# Reading an antibody interface with a lipoyl-binding domain

The target was a bacterial lipoyl-binding domain-containing protein, possibly a single domain of it. Its site combined strand residues with loops, placing small nonpolar side chains and exposed backbone among charged groups.

Target sequence: MSEEIKAHITGVVFQIPTKKGDKVGAGDPVIVLESMKMEIPVEAPRAGVVREIRVQEGQTVQEGDTVAVLD

Starting antibody Fv: VH: EVQLVQSGAEVKKPGESLKISCKGSGYSINDRLVGWVRQMPGKGLEWMGYIMPSISYARYSEKFKVQVTISADKSISTAYLQWSSLKASDTAMYYCARNLNVLDPGVDKHVWGQGTLVTVSS VL: DIVMTQTPLSLSVTPGQPASISCRSSQSLFSSVGVYGLHWYLQKPGQSPQLLIYEASNRASGVPDRFSGSGSGTDFTLKISRVEAEDVGVYYCMQAYQLPLTFGQGTKVEIK

Predicted structure:
Amino acid sequence: MSEEIKAHITGVVFQIPTKKGDKVGAGDPVIVLESMKMEIPVEAPRAGVVREIRVQEGQTVQEGDTVAVLD
Amino acid sequence: EVQLVQSGAEVKKPGESLKISCKGSGYSINDRLVGWVRQMPGKGLEWMGYIMPSISYARYSEKFKVQVTISADKSISTAYLQWSSLKASDTAMYYCARNLNVLDPGVDKHVWGQGTLVTVSS
Amino acid sequence: DIVMTQTPLSLSVTPGQPASISCRSSQSLFSSVGVYGLHWYLQKPGQSPQLLIYEASNRASGVPDRFSGSGSGTDFTLKISRVEAEDVGVYYCMQAYQLPLTFGQGTKVEIK
């Protein structure tokens, strides 16, 4: 039912445009990472509702880390 | 009130480049996904990909990934679809559309451009 | 990719009679929280597509109540209770559940 949304690259959390309870469509940015001076979205893999955000702005994440959970 | 206005029809020869535009008016395109949809003559609708103009991030349908470039200039609220070398098979109507992925378009409406007819013939 | 299959592909209707269009997806479009990524569009002759129904059953603003949508999972239906001349065109279902976004083949509706 729920799906973990994972960082696809290592980077620093630059912006979190969503919050718990938000409806998101497929492709919507759930968080935005900064890596090598580029802003790279971690996108919703499908339509759903954000259950939780597991990261904060400024936090370093590694490829494969769960950053949010989607219902 | 909210409109996407596309550039005019194009008649081109195979091998030529082309860049068509989609300009938002009555709102900024920067905060939403702007997609491109192809309709070949007499055929249905095909999603080509989208761009997030605020961060210049484009994602493509696998079918179109190497055939076109999607870009934007957020300073003028304009998205672009571009070919480096047109083929006769690129003859089609091309629509831009915002928010096709949005689940609640009652608030954040799906908006389509008027279409740009591209004709590629020898 | 999610394949969307529409039936029929063509429909000829006497004015005032009902019409029904089916759309089937190759996988479920249902989220556990009741979110459907299924929309219906009408493309009238010479025009851009326009949204009719969103999330399977909700009419878009300005759409007459003779249009209704229903269904769940993989099977969805658009109904027109009484077809009028202004309803002619091609009807498309589209899934917005996951990328790539995909459309049905379209159903051409015309008046007999």

Binder residues are marked HC (heavy chain) or LC (light chain) and numbered sequentially along each chain; unmarked residues belong to the target. All structures were computed, and every outcome came from comparing modelled interfaces, with nothing measured. Each round altered the template, meaning the best design so far, and substitutions were carried forward only where stated.

## The light-chain loops around Ala47

Round 1 changed LC serine 31 to glutamine, and the predicted effect on binding was about neutral. The serine, in CDR-L1, had only grazed Ala47 and Gly48, whereas glutamine rested against Ala47 and hydrogen-bonded to the Gly48 backbone. The added contacts brought no evident benefit, perhaps because immobilizing and desolvating a flexible polar side chain has its own cost.

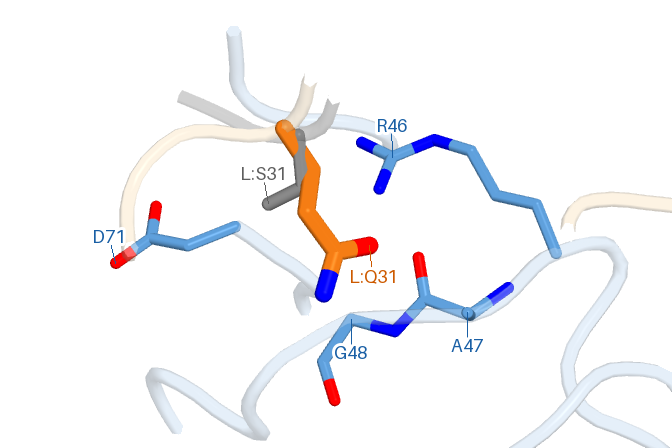
LC serine 31 to glutamine near Arg46, Ala47, Gly48 and Asp71, with the old side chain gray, the new one orange and target residues blue. Throughout, dashed lines are the polar contacts of just the one model drawn; some don't hold up in repeat predictions, and the text doesn't count them.

Round 2 combined HC tyrosine 57 to leucine with LC tyrosine 97 to valine, and predicted affinity fell sharply. HC Tyr57 had covered Pro41, while LC Tyr97, in CDR-L3, had lain against Arg46 and made a main-chain hydrogen bond with Ala47. The variant could not be placed reliably. Losing broad aromatic surfaces was a plausible cause, but the substitutions could not be judged separately.

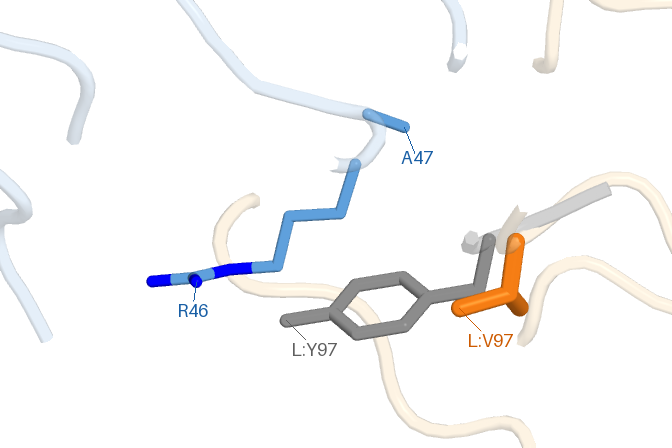
LC tyrosine 97 to valine beside target Arg46 and Ala47.

When round 3 introduced LC tyrosine 97 to asparagine alone, modelled binding declined. No dependable structure emerged, but a short amide would probably cover less of Arg46 than the ring had.

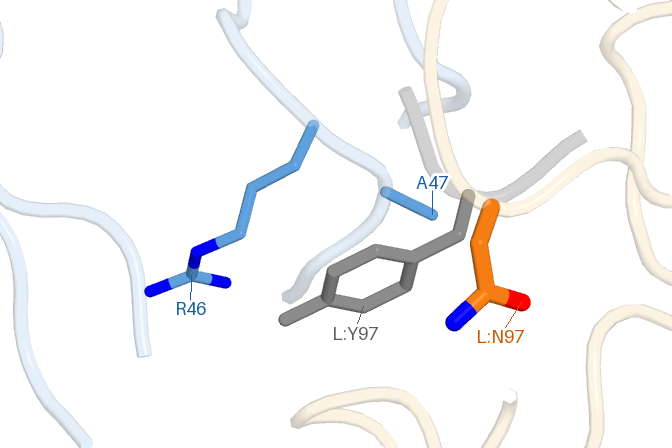
LC tyrosine 97 to asparagine, with target Arg46 and Ala47.

In round 4 the binder took on LC valine 35 to tyrosine and LC tyrosine 97 to aspartate, and its expected engagement was impaired. LC Tyr35 reached Lys23, Ala47 and Gly48, where valine had merely brushed Ala47 and Val49. LC Asp97 kept the main-chain bond to Ala47 but lost the packing against Arg46, and some heavy-chain contacts also disappeared. An opposite charge near arginine did not guarantee a salt bridge.

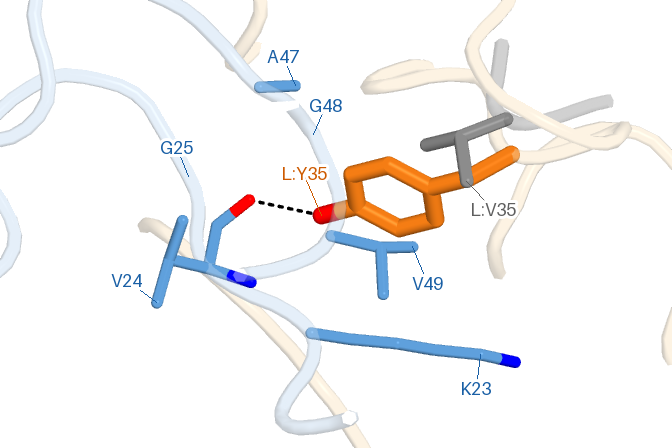
LC valine 35 to tyrosine near target Lys23, Ala47, Gly48 and Val49.

Round 5 paired LC tyrosine 97 to glutamate with LC leucine 99 to tryptophan; computed binding was greatly diminished. The original residues had packed against Arg46 and Ala26, respectively. The variant's placement was uncertain, so the missing tyrosine ring and crowding by tryptophan both remained possible explanations.

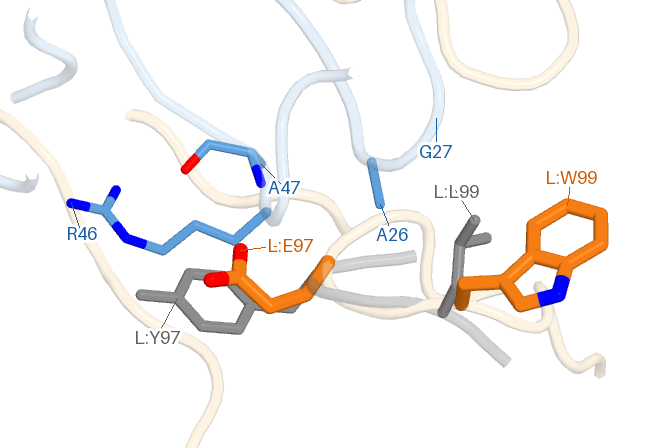
LC tyrosine 97 to glutamate and LC leucine 99 to tryptophan, with target Ala26, Gly27, Arg46 and Ala47.

## CDR-H3 and the loop from Gly25 to Asp28

With HC asparagine 101 to leucine, the round 6 binder was predicted to grip the target far worse. Asparagine had hydrogen-bonded to the Ala26 backbone and to Asp28. Leucine, though similar in size, has no side-chain donor or acceptor, which may explain why no convincing bound arrangement appeared.

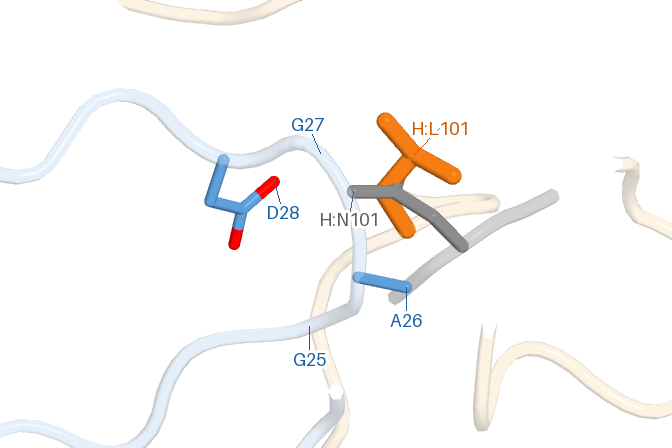
HC asparagine 101 to leucine at target Gly25 through Asp28.

Round 7 joined HC isoleucine 55 to leucine with HC asparagine 101 to arginine, and the predicted effect on binding was unfavorable. HC Ile55 had sat against Glu39 and Pro41, and HC Asn101 had held the loop. Without a trustworthy structure, this round could not assign the loss to either substitution.

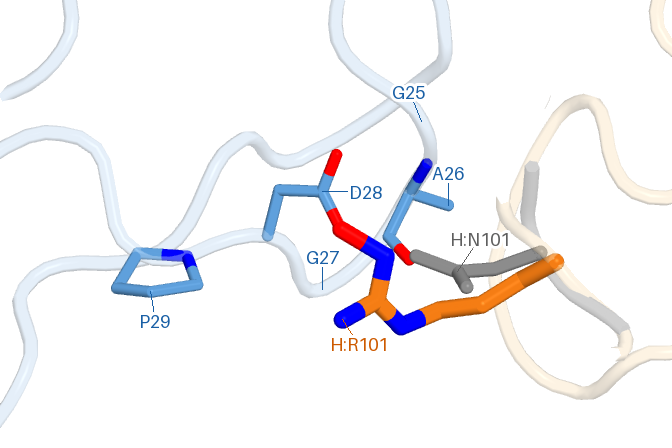
HC asparagine 101 to arginine beside target Gly25 through Pro29.

## CDR-L1 and the target's termini

Round 8 changed LC serine 32 to alanine, and predicted affinity held steady. Serine had skimmed Met1 and Asp71, and alanine skimmed only Met1. The hydroxyl apparently contributed little at this edge.

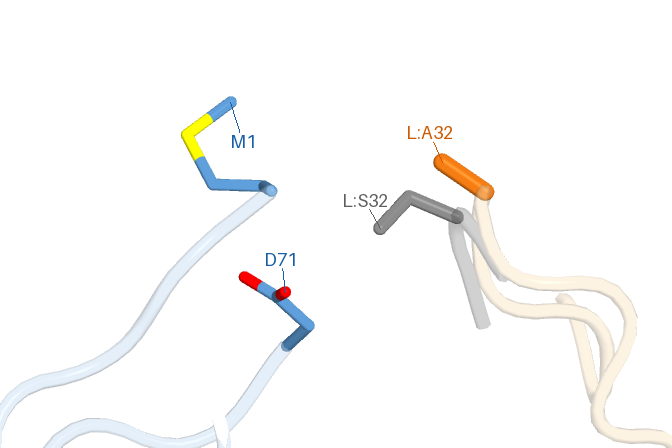
LC serine 32 to alanine near target Met1 and Asp71.

## The heavy-chain face from Lys23 to Glu43

When round 9 introduced HC methionine 52 to leucine, modelled binding improved, and the variant became the template. This CDR-H2 methionine had spread across Pro29, Pro41 and Glu43, while leucine touched Pro29 alone. Elsewhere, LC Ser32 gained a hydrogen bond to the Met1 backbone. The contacts did not clearly explain the gain, though a less flexible side chain may have settled against proline more cheaply.

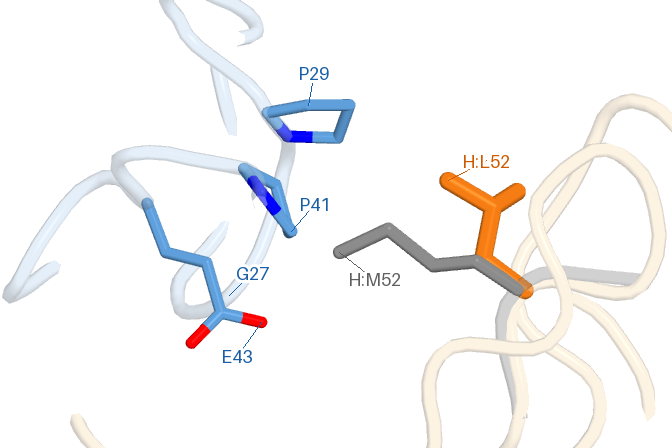
HC methionine 52 to leucine among target Gly27, Pro29, Pro41 and Glu43.

In round 10 the binder took on HC leucine 103 to tyrosine, and its expected engagement was preserved. Leucine's packing against Lys23 and Ala47 gave way to a hydrogen bond from the tyrosine's backbone to Lys23. Neighboring CDR-H3 residues gained contacts while LC Ser32 and LC Gln98 lost theirs, suggesting an even trade. The template kept leucine.

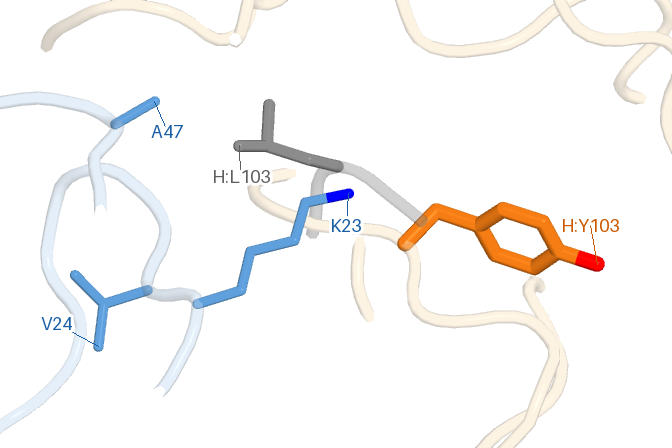
HC leucine 103 to tyrosine, with target Lys23, Val24 and Ala47.

Round 11 tested HC asparagine 101 to arginine by itself; computed binding was severely diminished. The complex could not be modelled with confidence. Arginine could in principle pair with Asp28, but it was probably too long to reproduce asparagine's close bonding to that residue and the Ala26 backbone.

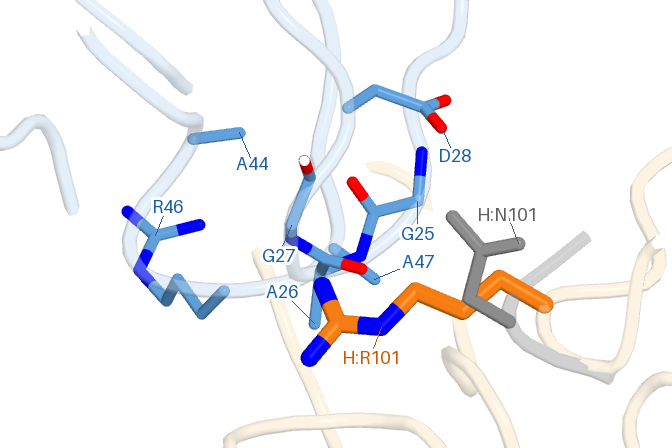
HC asparagine 101 to arginine, overlaid on the template's pose near target Ala26, Asp28, Arg46 and Ala47.

With HC isoleucine 55 to leucine alone, the round 12 binder was predicted to grip better and became the template. Leucine retained Glu39 and Pro41 and also reached Val32. Moving the branch point outward seemed to fit this patch more fully, and it pointed to arginine as the liability in round 7.

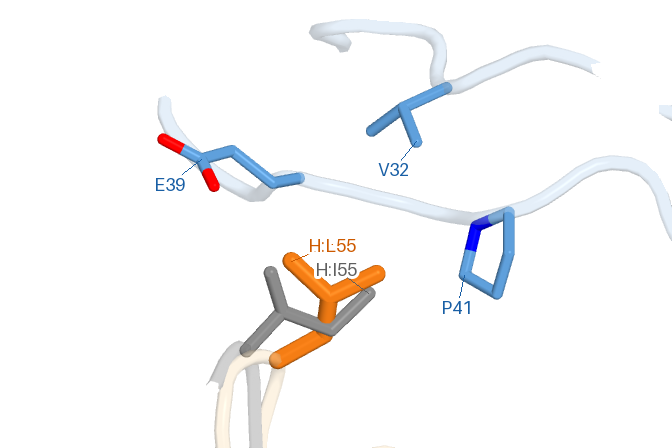
HC isoleucine 55 to leucine beside target Val32, Glu39 and Pro41.

Round 13 combined HC asparagine 101 to glutamate with LC serine 32 to leucine, and the predicted effect on binding was strongly unfavorable. Both original residues had made hydrogen bonds, HC Asn101 to Ala26 and Asp28, and LC Ser32 to Met1. Repulsion between glutamate and Asp28 was plausible, but there was no reliable structure to confirm it or to clear the leucine.

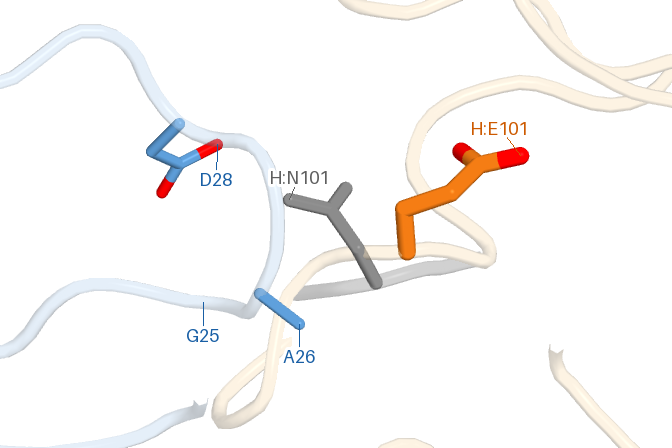
HC asparagine 101 to glutamate, superimposed on the template's pose with target Gly25, Ala26 and Asp28.

Round 14 changed HC arginine 59 to glycine, and predicted affinity stayed about level. The salt bridge to Glu43 vanished, as did the contact between HC Leu103 and Lys23. Surface salt bridges often barely repay the cost of shedding water, which may have applied here. The template retained arginine.

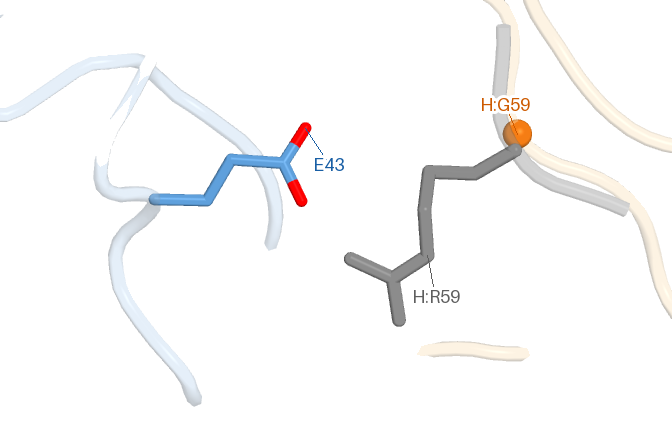
HC arginine 59 to glycine opposite target Glu43.

## The target loops bearing Asp28 and Arg46

When round 15 introduced LC tyrosine 97 to valine alone, modelled binding declined steeply. In this template, tyrosine both packed against Arg46 and hydrogen-bonded to it. Valine kept only the main-chain bond to Ala47, and CDR-L1 contacts shifted around the target's termini. Together with the earlier variants at this position, this suggested that the tyrosine side chain itself mattered.

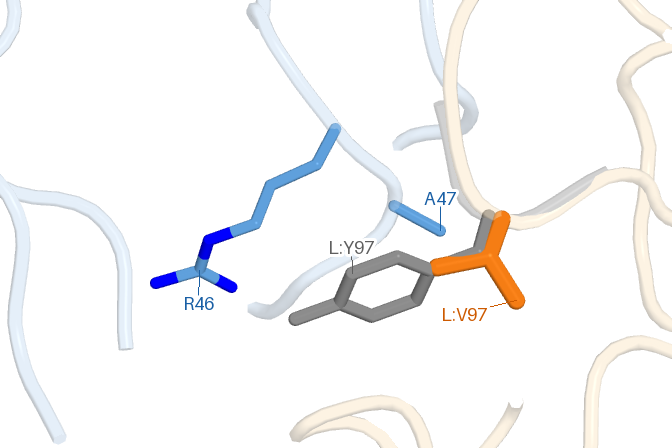
LC tyrosine 97 to valine next to target Arg46 and Ala47.

In round 16 the binder took on HC asparagine 101 to aspartate and LC valine 35 to threonine, and its expected engagement was badly impaired. Aspartate preserved asparagine's shape but replaced its hydrogen bonds with a negative charge close to Asp28. LC Val35 had by then been resting on Ala47 and Gly48, whereas threonine only grazed Lys23. LC Tyr97 also lost its hydrogen bond to Arg46. Repulsion and lost packing could both have contributed.

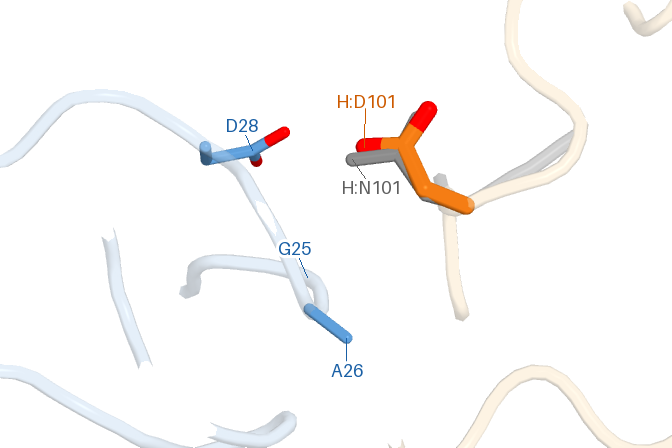
HC asparagine 101 to aspartate near target Gly25, Ala26 and Asp28.

Round 17 changed LC serine 31 to lysine; computed binding was diminished. Serine had made glancing contact with Arg46 and Asp71, while lysine scarcely reached Met1 and formed no salt bridge. LC Ser32 lost its bond to Met1, and LC Val33 left Asp71. The long, charged side chain may have unsettled the loop while offering nothing in return.

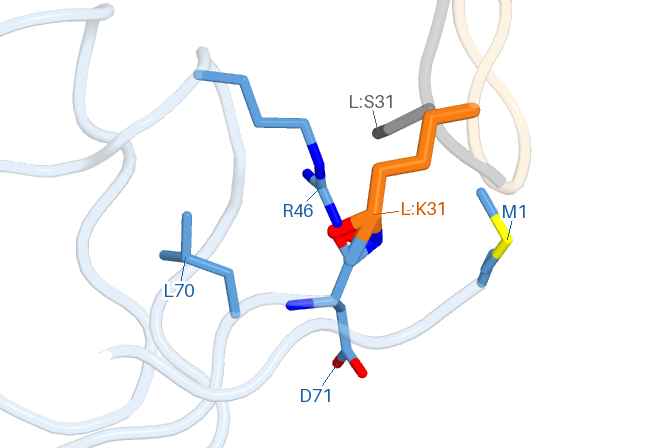
LC serine 31 to lysine among target Met1, Arg46, Leu70 and Asp71.

With LC serine 31 to valine and LC glycine 37 to alanine, the round 18 binder was predicted to grip better, and both substitutions were kept. Valine nestled against Ala47 and Gly48, and alanine lightly touched Ala47 where glycine had made no lasting contact. CDR-L1 gave up contacts with Met1, Val49 and Asp71. Compact nonpolar packing may have outweighed those losses, although neither substitution was tested alone.

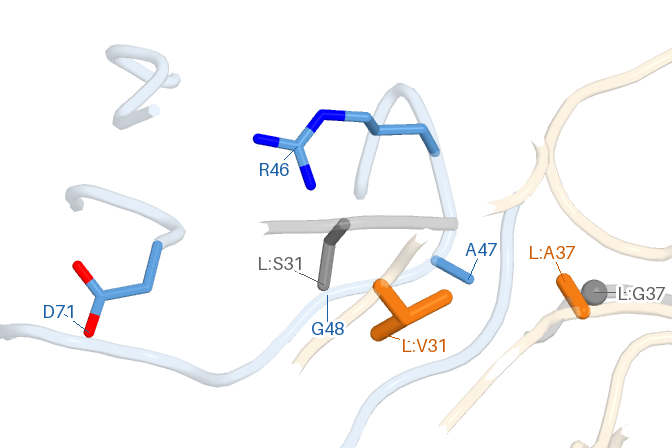
LC serine 31 to valine and LC glycine 37 to alanine, with target Arg46, Ala47, Gly48 and Asp71.

## The whole interface

The best design came from round 18 and differed from the start by HC Leu52, HC Leu55, LC Val31 and LC Ala37. Its interface was modelled with confidence, and its predicted binding was far better than that of the starting Fv.

Final sequence: VH: EVQLVQSGAEVKKPGESLKISCKGSGYSINDRLVGWVRQMPGKGLEWMGYILPSLSYARYSEKFKVQVTISADKSISTAYLQWSSLKASDTAMYYCARNLNVLDPGVDKHVWGQGTLVTVSS VL: DIVMTQTPLSLSVTPGQPASISCRSSQSLFVSVGVYALHWYLQKPGQSPQLLIYEASNRASGVPDRFSGSGSGTDFTLKISRVEAEDVGVYYCMQAYQLPLTFGQGTKVEIK

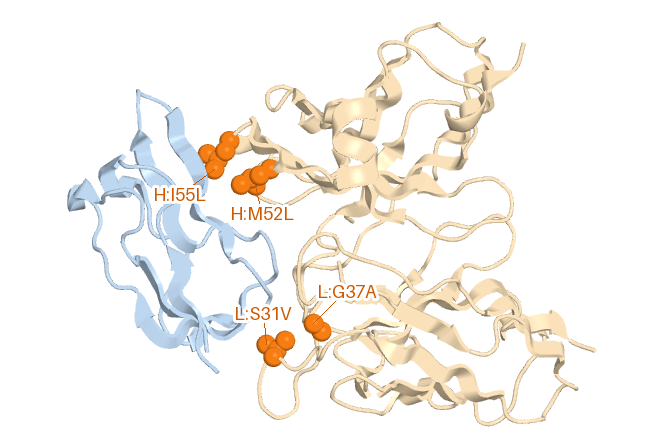
The final complex, with the target pale blue, the binder pale orange and side chains that differ from the start as orange spheres.

Above all, the predictions favored a small neutral amide at HC 101, bonding to Ala26 and Asp28, and tyrosine at LC 97, lying along Arg46 while its backbone paired with Ala47. Every variant that replaced either fared worse. Around these anchors they favored modest aliphatic side chains: leucine at HC 52 against Pro29, leucine at HC 55 against Val32, Glu39 and Pro41, and LC Val31 together with LC Ala37 near Ala47.

The salt bridge from HC Arg59 appeared dispensable, and HC 103 and LC 32 each tolerated a substitution. HC Tyr50 bonded to Glu43 and LC Glu55 paired with Lys23 in the final model, but neither was varied. The predictions argued against charged or purely hydrophobic residues at HC 101, smaller nonaromatic residues at LC 97 and lysine at LC 31.